The target is the ferrous iron transporter FeoA-like domain-containing protein from Helicobacter.

Target sequence: MLFKSTNKDSEQRIKMTLYDCNLGEECKIVRCDTQDNALKDRFISFGIVKDKVCRVVSHSINHLAVAVIIEGTQVALRDSEAKLIIVEPIK

Starting binder sequence: NNAGDFPIEEMEVKIRVNPEKDTIEIEVIARSAKTGEIRRLPEIMDGDATIEDIANVIEMAVSQIQQ

Predicted structure:
């Protein structure tokens, strides 16, 4: 039985955020982990909603901003905002 | 070999406020010194963005144009 899954990859999949996406890879939005309703509404207005496919395409040099493509629109988010958006890789 | 390089000879940054959507719309437009190719990269961001936020977005857009 080779599945002694104490490997770090399994633990890291508990919570992967949009900020953590590999550049150029597509991710699917799972949820937004915030209780701030104004922020949730802003995410919705950018098209950041469950099951949408997105792709991180850049980080600023200081890592305080991230650019993401959602439905053909490029949206810039602060790093703190991207860390609130839970995603999973697309197979 | 210059494949994958985009040396910028001229660049313009257009910044527009969209009060209806509470967004700032940024478009970076750059021309390659090597080929004359023009690339445009439009982005939207939060309307409450600071000058630092805008600078970070422009920097990311330039980096993307040059890839």
């Amino acid at each position: 039985m080779l599945f002694k899954s104490t490997n770090k990859d399994s633990e890291q999949r508990i919570k992967m955020t949009l900020y953590d996406c590999n550049l150029g890879e597509e991710c699917k939005i799972v949820r937004c982990d915030t209780q701030d309703n104004a922020l949730k509404d802003r995410f919705i207005s950018f098209g950041i909603v469950k099951d949408k496919v997105c792709r991180v395409v850049s980080h600023s040099i200081n890592h305080l901003a991230v650019a993401v493509i959602i439905e053909g629109t490029q949206v810039a988010l602060r790093d703190s905002e991207a860390k609130l958006i839970i995603v999973e890789p697309i197979k | 070999n210059n494949a994958g390089d985009f040396p910028i000879e001229e660049m313009e940054v257009k910044i527009r406020v969209n009060p209806e959507k509470d967004t700032i719309e940024i478009e970076v437009i750059a021309r390659s010194a090597k080929t004359g190719e023009i690339r445009r990269l439009p982005e939207i961001m939060d309307g409450d963005a600071t000058i630092e936020d805008i600078a970070n977005v422009i920097e990311m857009a330039v980096s993307q144009i040059q890839q």

Nothing was measured in a lab: every structure and every outcome below is a computed prediction.

The first round combined I44P and V57L, which basically left predicted binding where it was. Ile44, on the binder's third strand, had lain against the target's Phe46, Thr73 and Val75 and formed backbone hydrogen bonds with Gln74 and Ala76. Proline, which has no backbone NH to donate, only grazed Gln74. The binder's Met45 picked up contacts with the target's Ala67 and Gln74, perhaps in compensation, while Leu57 in the binder's helix met the target's Ala76 just as valine had. The starting sequence remained the working design.

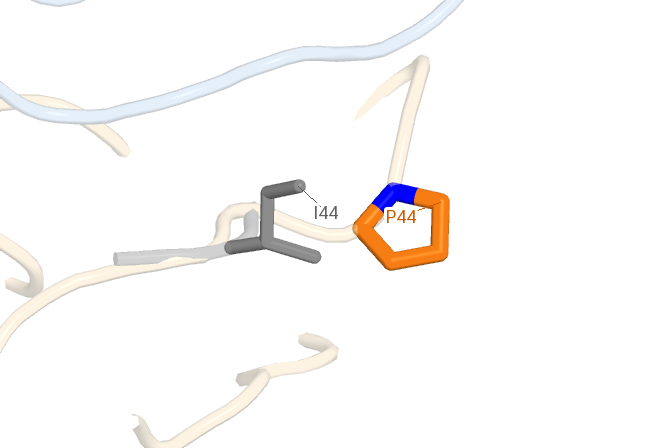
I44P, with the old binder laid onto the new pose and no target residue near enough to draw; close-ups show old side chains in gray, new ones in orange and target residues in blue. Each close-up shows one of several predicted models, with close polar atoms joined by dashes; only those that persist from model to model count as bonds in the text.

The variant with E43L, D46M and Q64E showed improved predicted binding. On the third strand, Leu43 gave up the glutamate's hydrogen bond to the target's Gln74. Met46 traded the aspartate's salt bridges with the target's Arg42 and Arg78 for a nonpolar contact with Ala76, also removing a negative charge near the target's Glu81. In the helix, Glu64 kept the hydrogen bond to Gln74. Relief of charge repulsion may have helped, but no single mutation could be credited, and all three entered the working design.

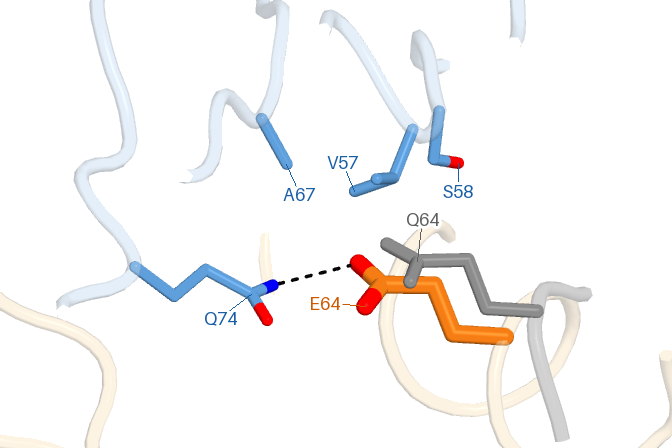
Q64E with the target's Val57, Ser58, Ala67 and Gln74.

In comparison to the working design, the binder carrying E52R, D53S and M60F showed a large predicted loss of affinity. No reliable pose emerged, so only the old contacts offered clues. The binder's Asp53 had formed a salt bridge with the target's Arg78, which serine cannot make. Its Met60 had fitted against the target's Ser58 to Ser60 and Ala65 to Ala67, where a rigid aromatic ring might have been too bulky. All three helix mutations were dropped.

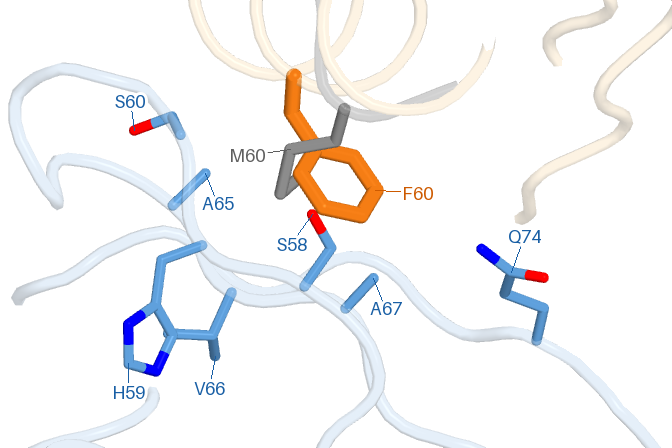
M60F with the target's Ser58, His59, Ser60, Ala65, Val66, Ala67 and Gln74.

The M60A change, made alone, was predicted to help binding. Alanine surrendered most of the methionine's contacts, but still touched the target's His59 and gained a backbone hydrogen bond to Ser58. The binder's Glu64 also came against the target's Val57. A small side chain probably let the helix settle closer, a reminder that a residue touching many neighbours is not necessarily the best fit. Ala60 joined the working design.

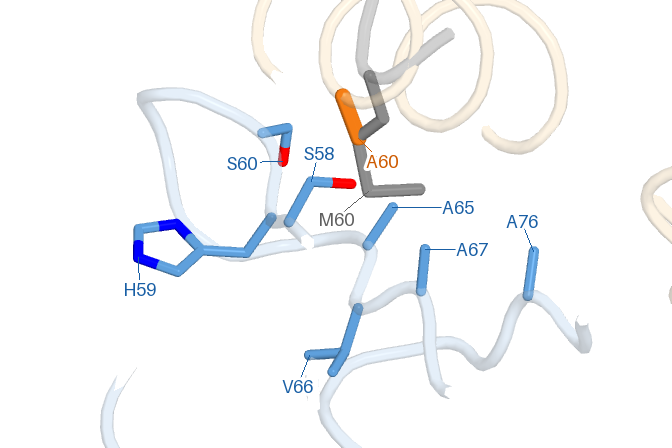
M60A with the target's Ser58, His59, Ser60, Ala65, Val66, Ala67 and Ala76.

For M46T, the computed result was much weaker binding. The binder's Met46 had rested on the target's Ala76, whereas threonine merely brushed Arg42, Phe46 and Arg78. Next door, the binder's Met45 lost both its contact with the target's Phe46 and its backbone hydrogen bonding to Gln74. A short, polar side chain apparently could not fill the space reached by a long, nonpolar one, so methionine stayed.

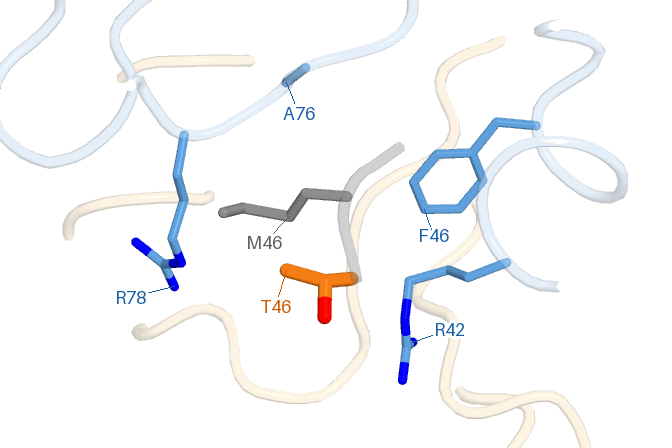
M46T with the target's Arg42, Phe46, Ala76 and Arg78.

Next, E59I pushed predicted binding sharply downward. Glu59 in the binder's helix had lain along the target's Ser60 and Ile61 and hydrogen bonded to the Ile61 backbone. Isoleucine, with no polar group in its side chain, kept only the Ser60 contact. Fresh contacts from the binder's Asn56 and Ala60 did not make up the difference, which suggested that this target loop needed a polar partner. Glu59 was retained.

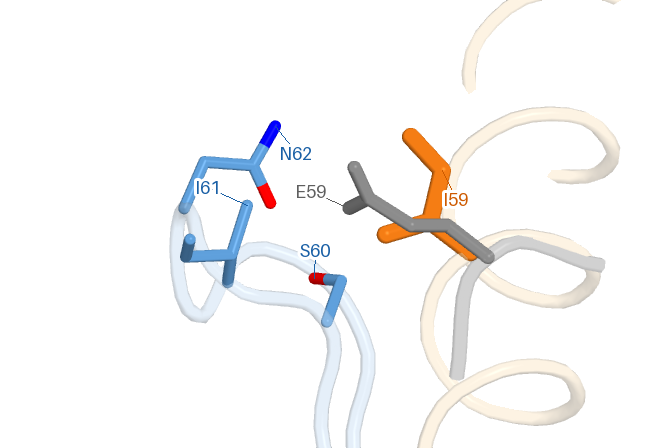
E59I with the target's Ser60, Ile61 and Asn62.

The variant pairing I44G with E59R showed greatly reduced predicted binding, and it could not be placed on the target with confidence. Glycine removed the side chain that had touched the target's Gln74 and may have loosened the binder's strand. Arginine, a hydrogen bond donor, was unlikely to reproduce glutamate's bond to the target's Ile61 backbone. Either could have been responsible, and neither was kept.

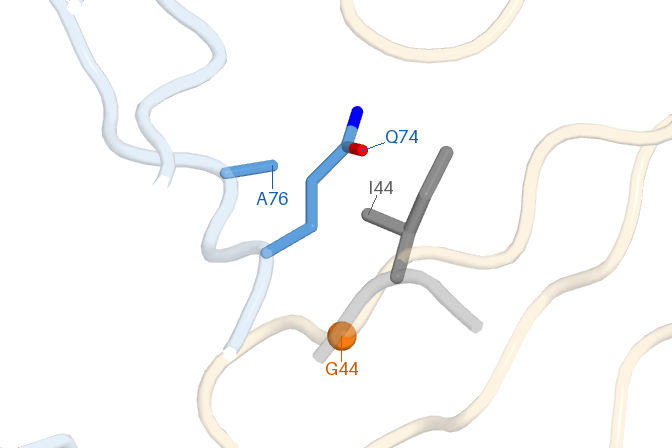
I44G, with the variant laid onto the earlier design's pose, beside the target's Gln74 and Ala76.

Against the working design, the binder carrying A3P, E52K and A55G showed essentially no change in predicted affinity. None of the original residues, one in a loop and two in the helix, had steadily touched the target. Afterwards only Lys52 came near, skimming the target's Leu64. Little effect was reasonable for such peripheral positions, although opposing effects could also have cancelled. The working design stood.

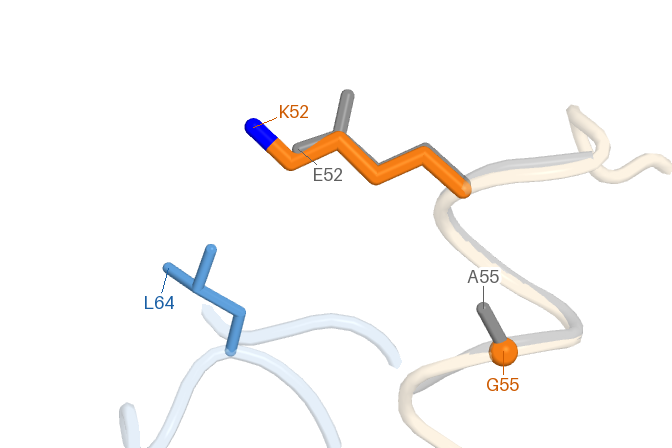
E52K and A55G with the target's Leu64.

The E64T change was about neutral for predicted binding. Late in the binder's helix, Glu64 had touched the target's Val57 and hydrogen bonded to Gln74. The shorter threonine bonded to the target's Ser58 instead, and the backbone of the binder's Pro42 found Gln74. One polar arrangement seemed to substitute for another, and glutamate was left in place.

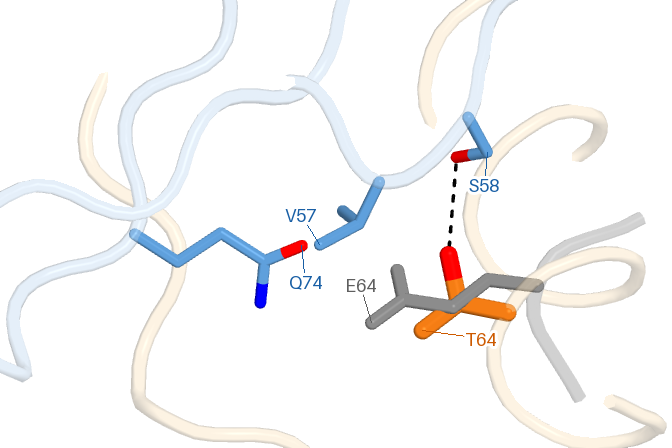
E64T with the target's Val57, Ser58 and Gln74.

Computed for T23R with S63Q was tighter binding. On the binder's second strand, arginine leaned on the target's Phe46 as threonine had. In the helix, Ser63 had scarcely reached the target's His59, while the longer glutamine lay against Ile61. The binder's Met45 and Ala60 also gained contacts with the target's Thr73 and Ser60, respectively. Extra reach at the edges of the interface was a plausible reason, though the two mutations were never separated. Both were carried forward.

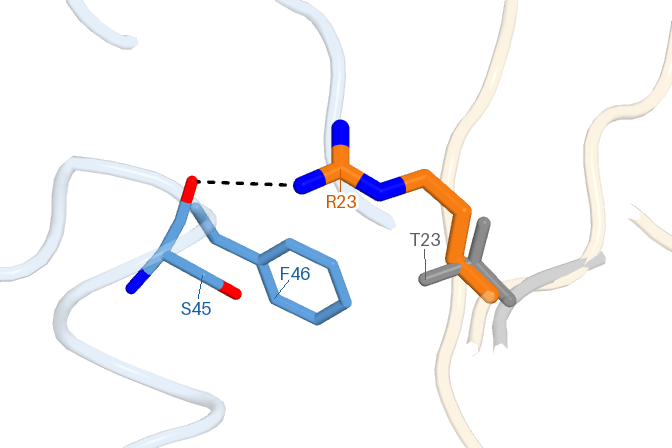
T23R with the target's Ser45 and Phe46.

N56T drove predicted binding steeply down. Asn56 in the binder's helix had hydrogen bonded to the target's Asn62, and threonine sat against Leu64 and Ala65 instead. Farther along, the binder's Gln63 lost the target's Ile61, and its Gln67 lost a hydrogen bond to the backbone of the target's Val57. Threonine is polar too, but its hydroxyl apparently could not stand in for the longer amide. The mutation was discarded.

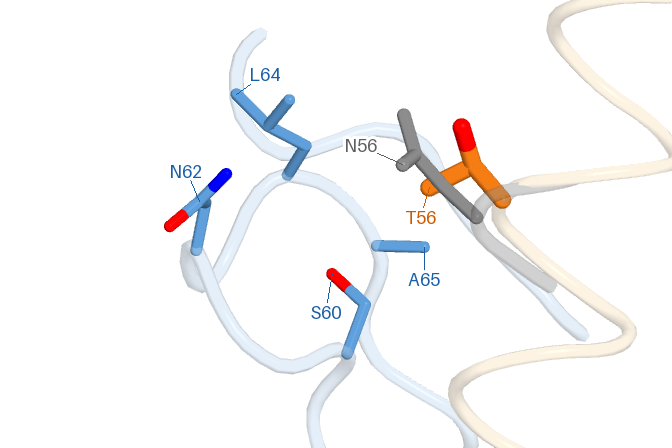
N56T with the target's Ser60, Asn62, Leu64 and Ala65.

The variant with D48W, E59I and A60K showed far poorer predicted binding and yielded no trustworthy pose. Tryptophan removed the salt bridge from the binder's loop residue Asp48 to the target's Arg42, and lysine put a long, charged chain where alanine had sat close to the target's Ser58 and His59. Since E59I had already been very costly alone, the round said little about the other two mutations. None was adopted.

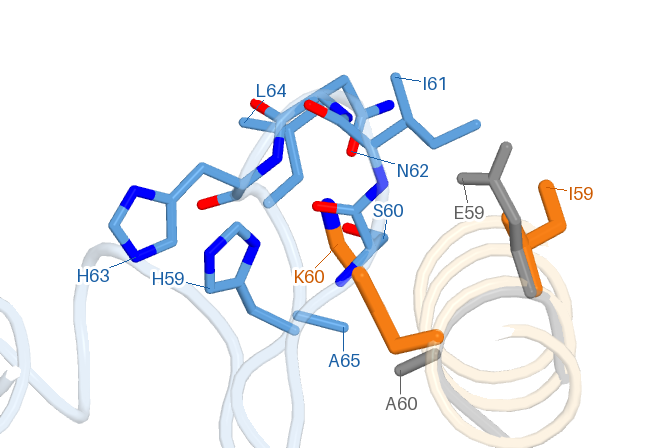
A60K and E59I, with the variant laid onto the earlier design's pose, beside the target's His59 through Ala65.

Relative to the working design, the binder carrying N56H suffered a large loss of predicted affinity. Histidine touched the target's Leu64 but made no hydrogen bond to Asn62, and the binder's Glu59 lost its hold on the target's Ser60 and Ile61. The ring can form hydrogen bonds, so the likely problem was its size and geometry against this loop. Asn56 stayed.

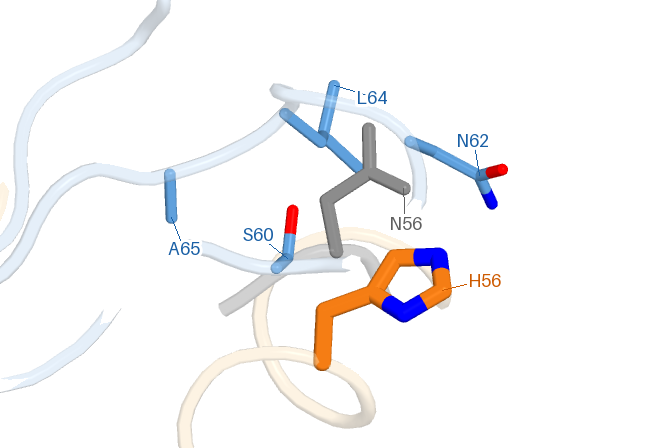
N56H with the target's Ser60, Asn62, Leu64 and Ala65.

The E52K change, this time by itself, helped predicted binding. Neither glutamate nor lysine made a steady contact with the target, so direct contacts did not explain the gain. The binder's third strand did rearrange: Leu41 and Leu43 met the target's Gln74, and Ile44 took over from Met45 against the target's Phe46. The earlier neutral round had included two other mutations and started from a different working design, either of which might have masked the benefit. Lys52 was carried forward.

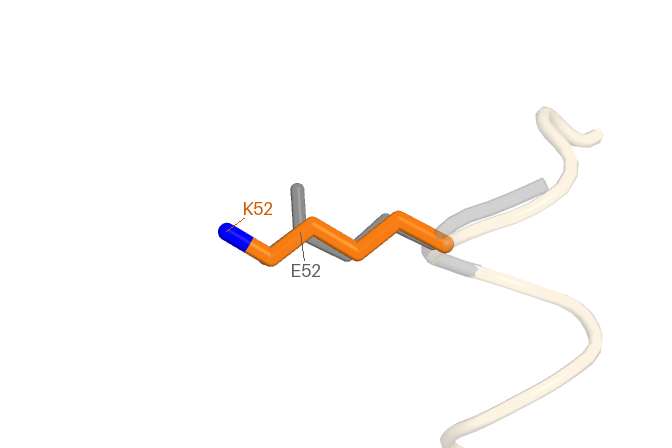
E52K, with no target residue near enough to draw.

The computed outcome for N56I was much weaker binding. Like threonine, isoleucine lay against the target's Leu64 and Ala65 and lacked the hydrogen bond to Asn62. The binder's third strand also lost the contacts it had just gained. Every replacement tried at this position had now forfeited the same bond at a heavy cost, pointing to a specific need for asparagine's amide. The working design was unchanged.

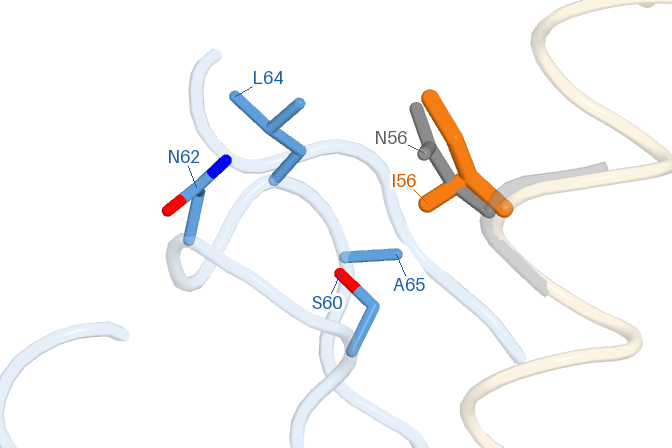
N56I with the target's Ser60, Asn62, Leu64 and Ala65.

Together, D22M, L43N and M45L pushed predicted binding downward. On the binder's second strand, Met22 lost the aspartate's salt bridge to the target's Arg42 and found no steady partner. On the third, Asn43 hardly reached the target's Gln74, which leucine had touched. Leu45 formed backbone hydrogen bonds with the target's Gln74 and Ala76, but the binder's Ile44 left the target's Phe46 and Thr73. The lost charge pair and shifted strand may both have mattered, and the mutations were set aside.

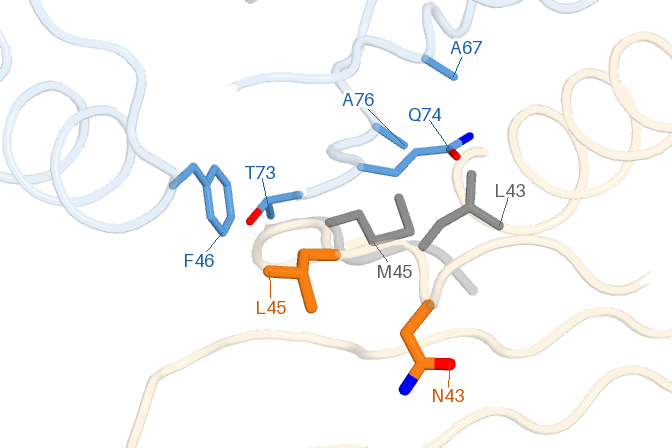
M45L and L43N with the target's Phe46, Ala67, Thr73, Gln74 and Ala76.

The best design overall was therefore the one reached with E52K alone. It carried T23R, E43L, D46M, E52K, M60A, S63Q and Q64E, had a confidently modelled interface, and was predicted to bind far better than the start.

Final binder sequence: NNAGDFPIEEMEVKIRVNPEKDRIEIEVIARSAKTGEIRRLPLIMMGDATIKDIANVIEAAVQEIQQ

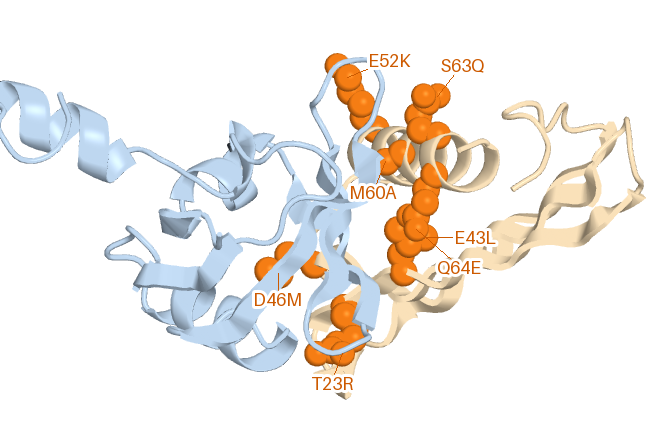
The whole final complex, with the target in pale blue, the binder in pale orange and the side chains that differ from the start as orange spheres.

For this target, the predictions favor a binder strand that pairs with the backbone of Gln74 and Ala76 and presents nonpolar side chains. In the final model, the binder's Ile44 covered the target's Phe46, Thr73 and Val75, while its Met46 reached the target's Arg42, Phe43 and Phe46. Position 46 preferred long methionine to threonine. Around the strand, the binder's Asp22, Asp48 and Asp53 paired with the target's Arg42 and Arg78, although the value of these salt bridges was never isolated.

Along the binder's helix, the predictions favor asparagine at 56 to bond with the target's Asn62, glutamate at 59 to bond with the Ile61 backbone, and small alanine at 60 beside Ser58 and His59. Position 64 accepted different polar residues, and lysine was preferred to glutamate at 52 for reasons the contacts left open. The changes to avoid, by these predictions, are shortening Met46 to threonine, putting bulk back at 60, and trading the hydrogen bonds of Asn56 or Glu59 for nonpolar contact.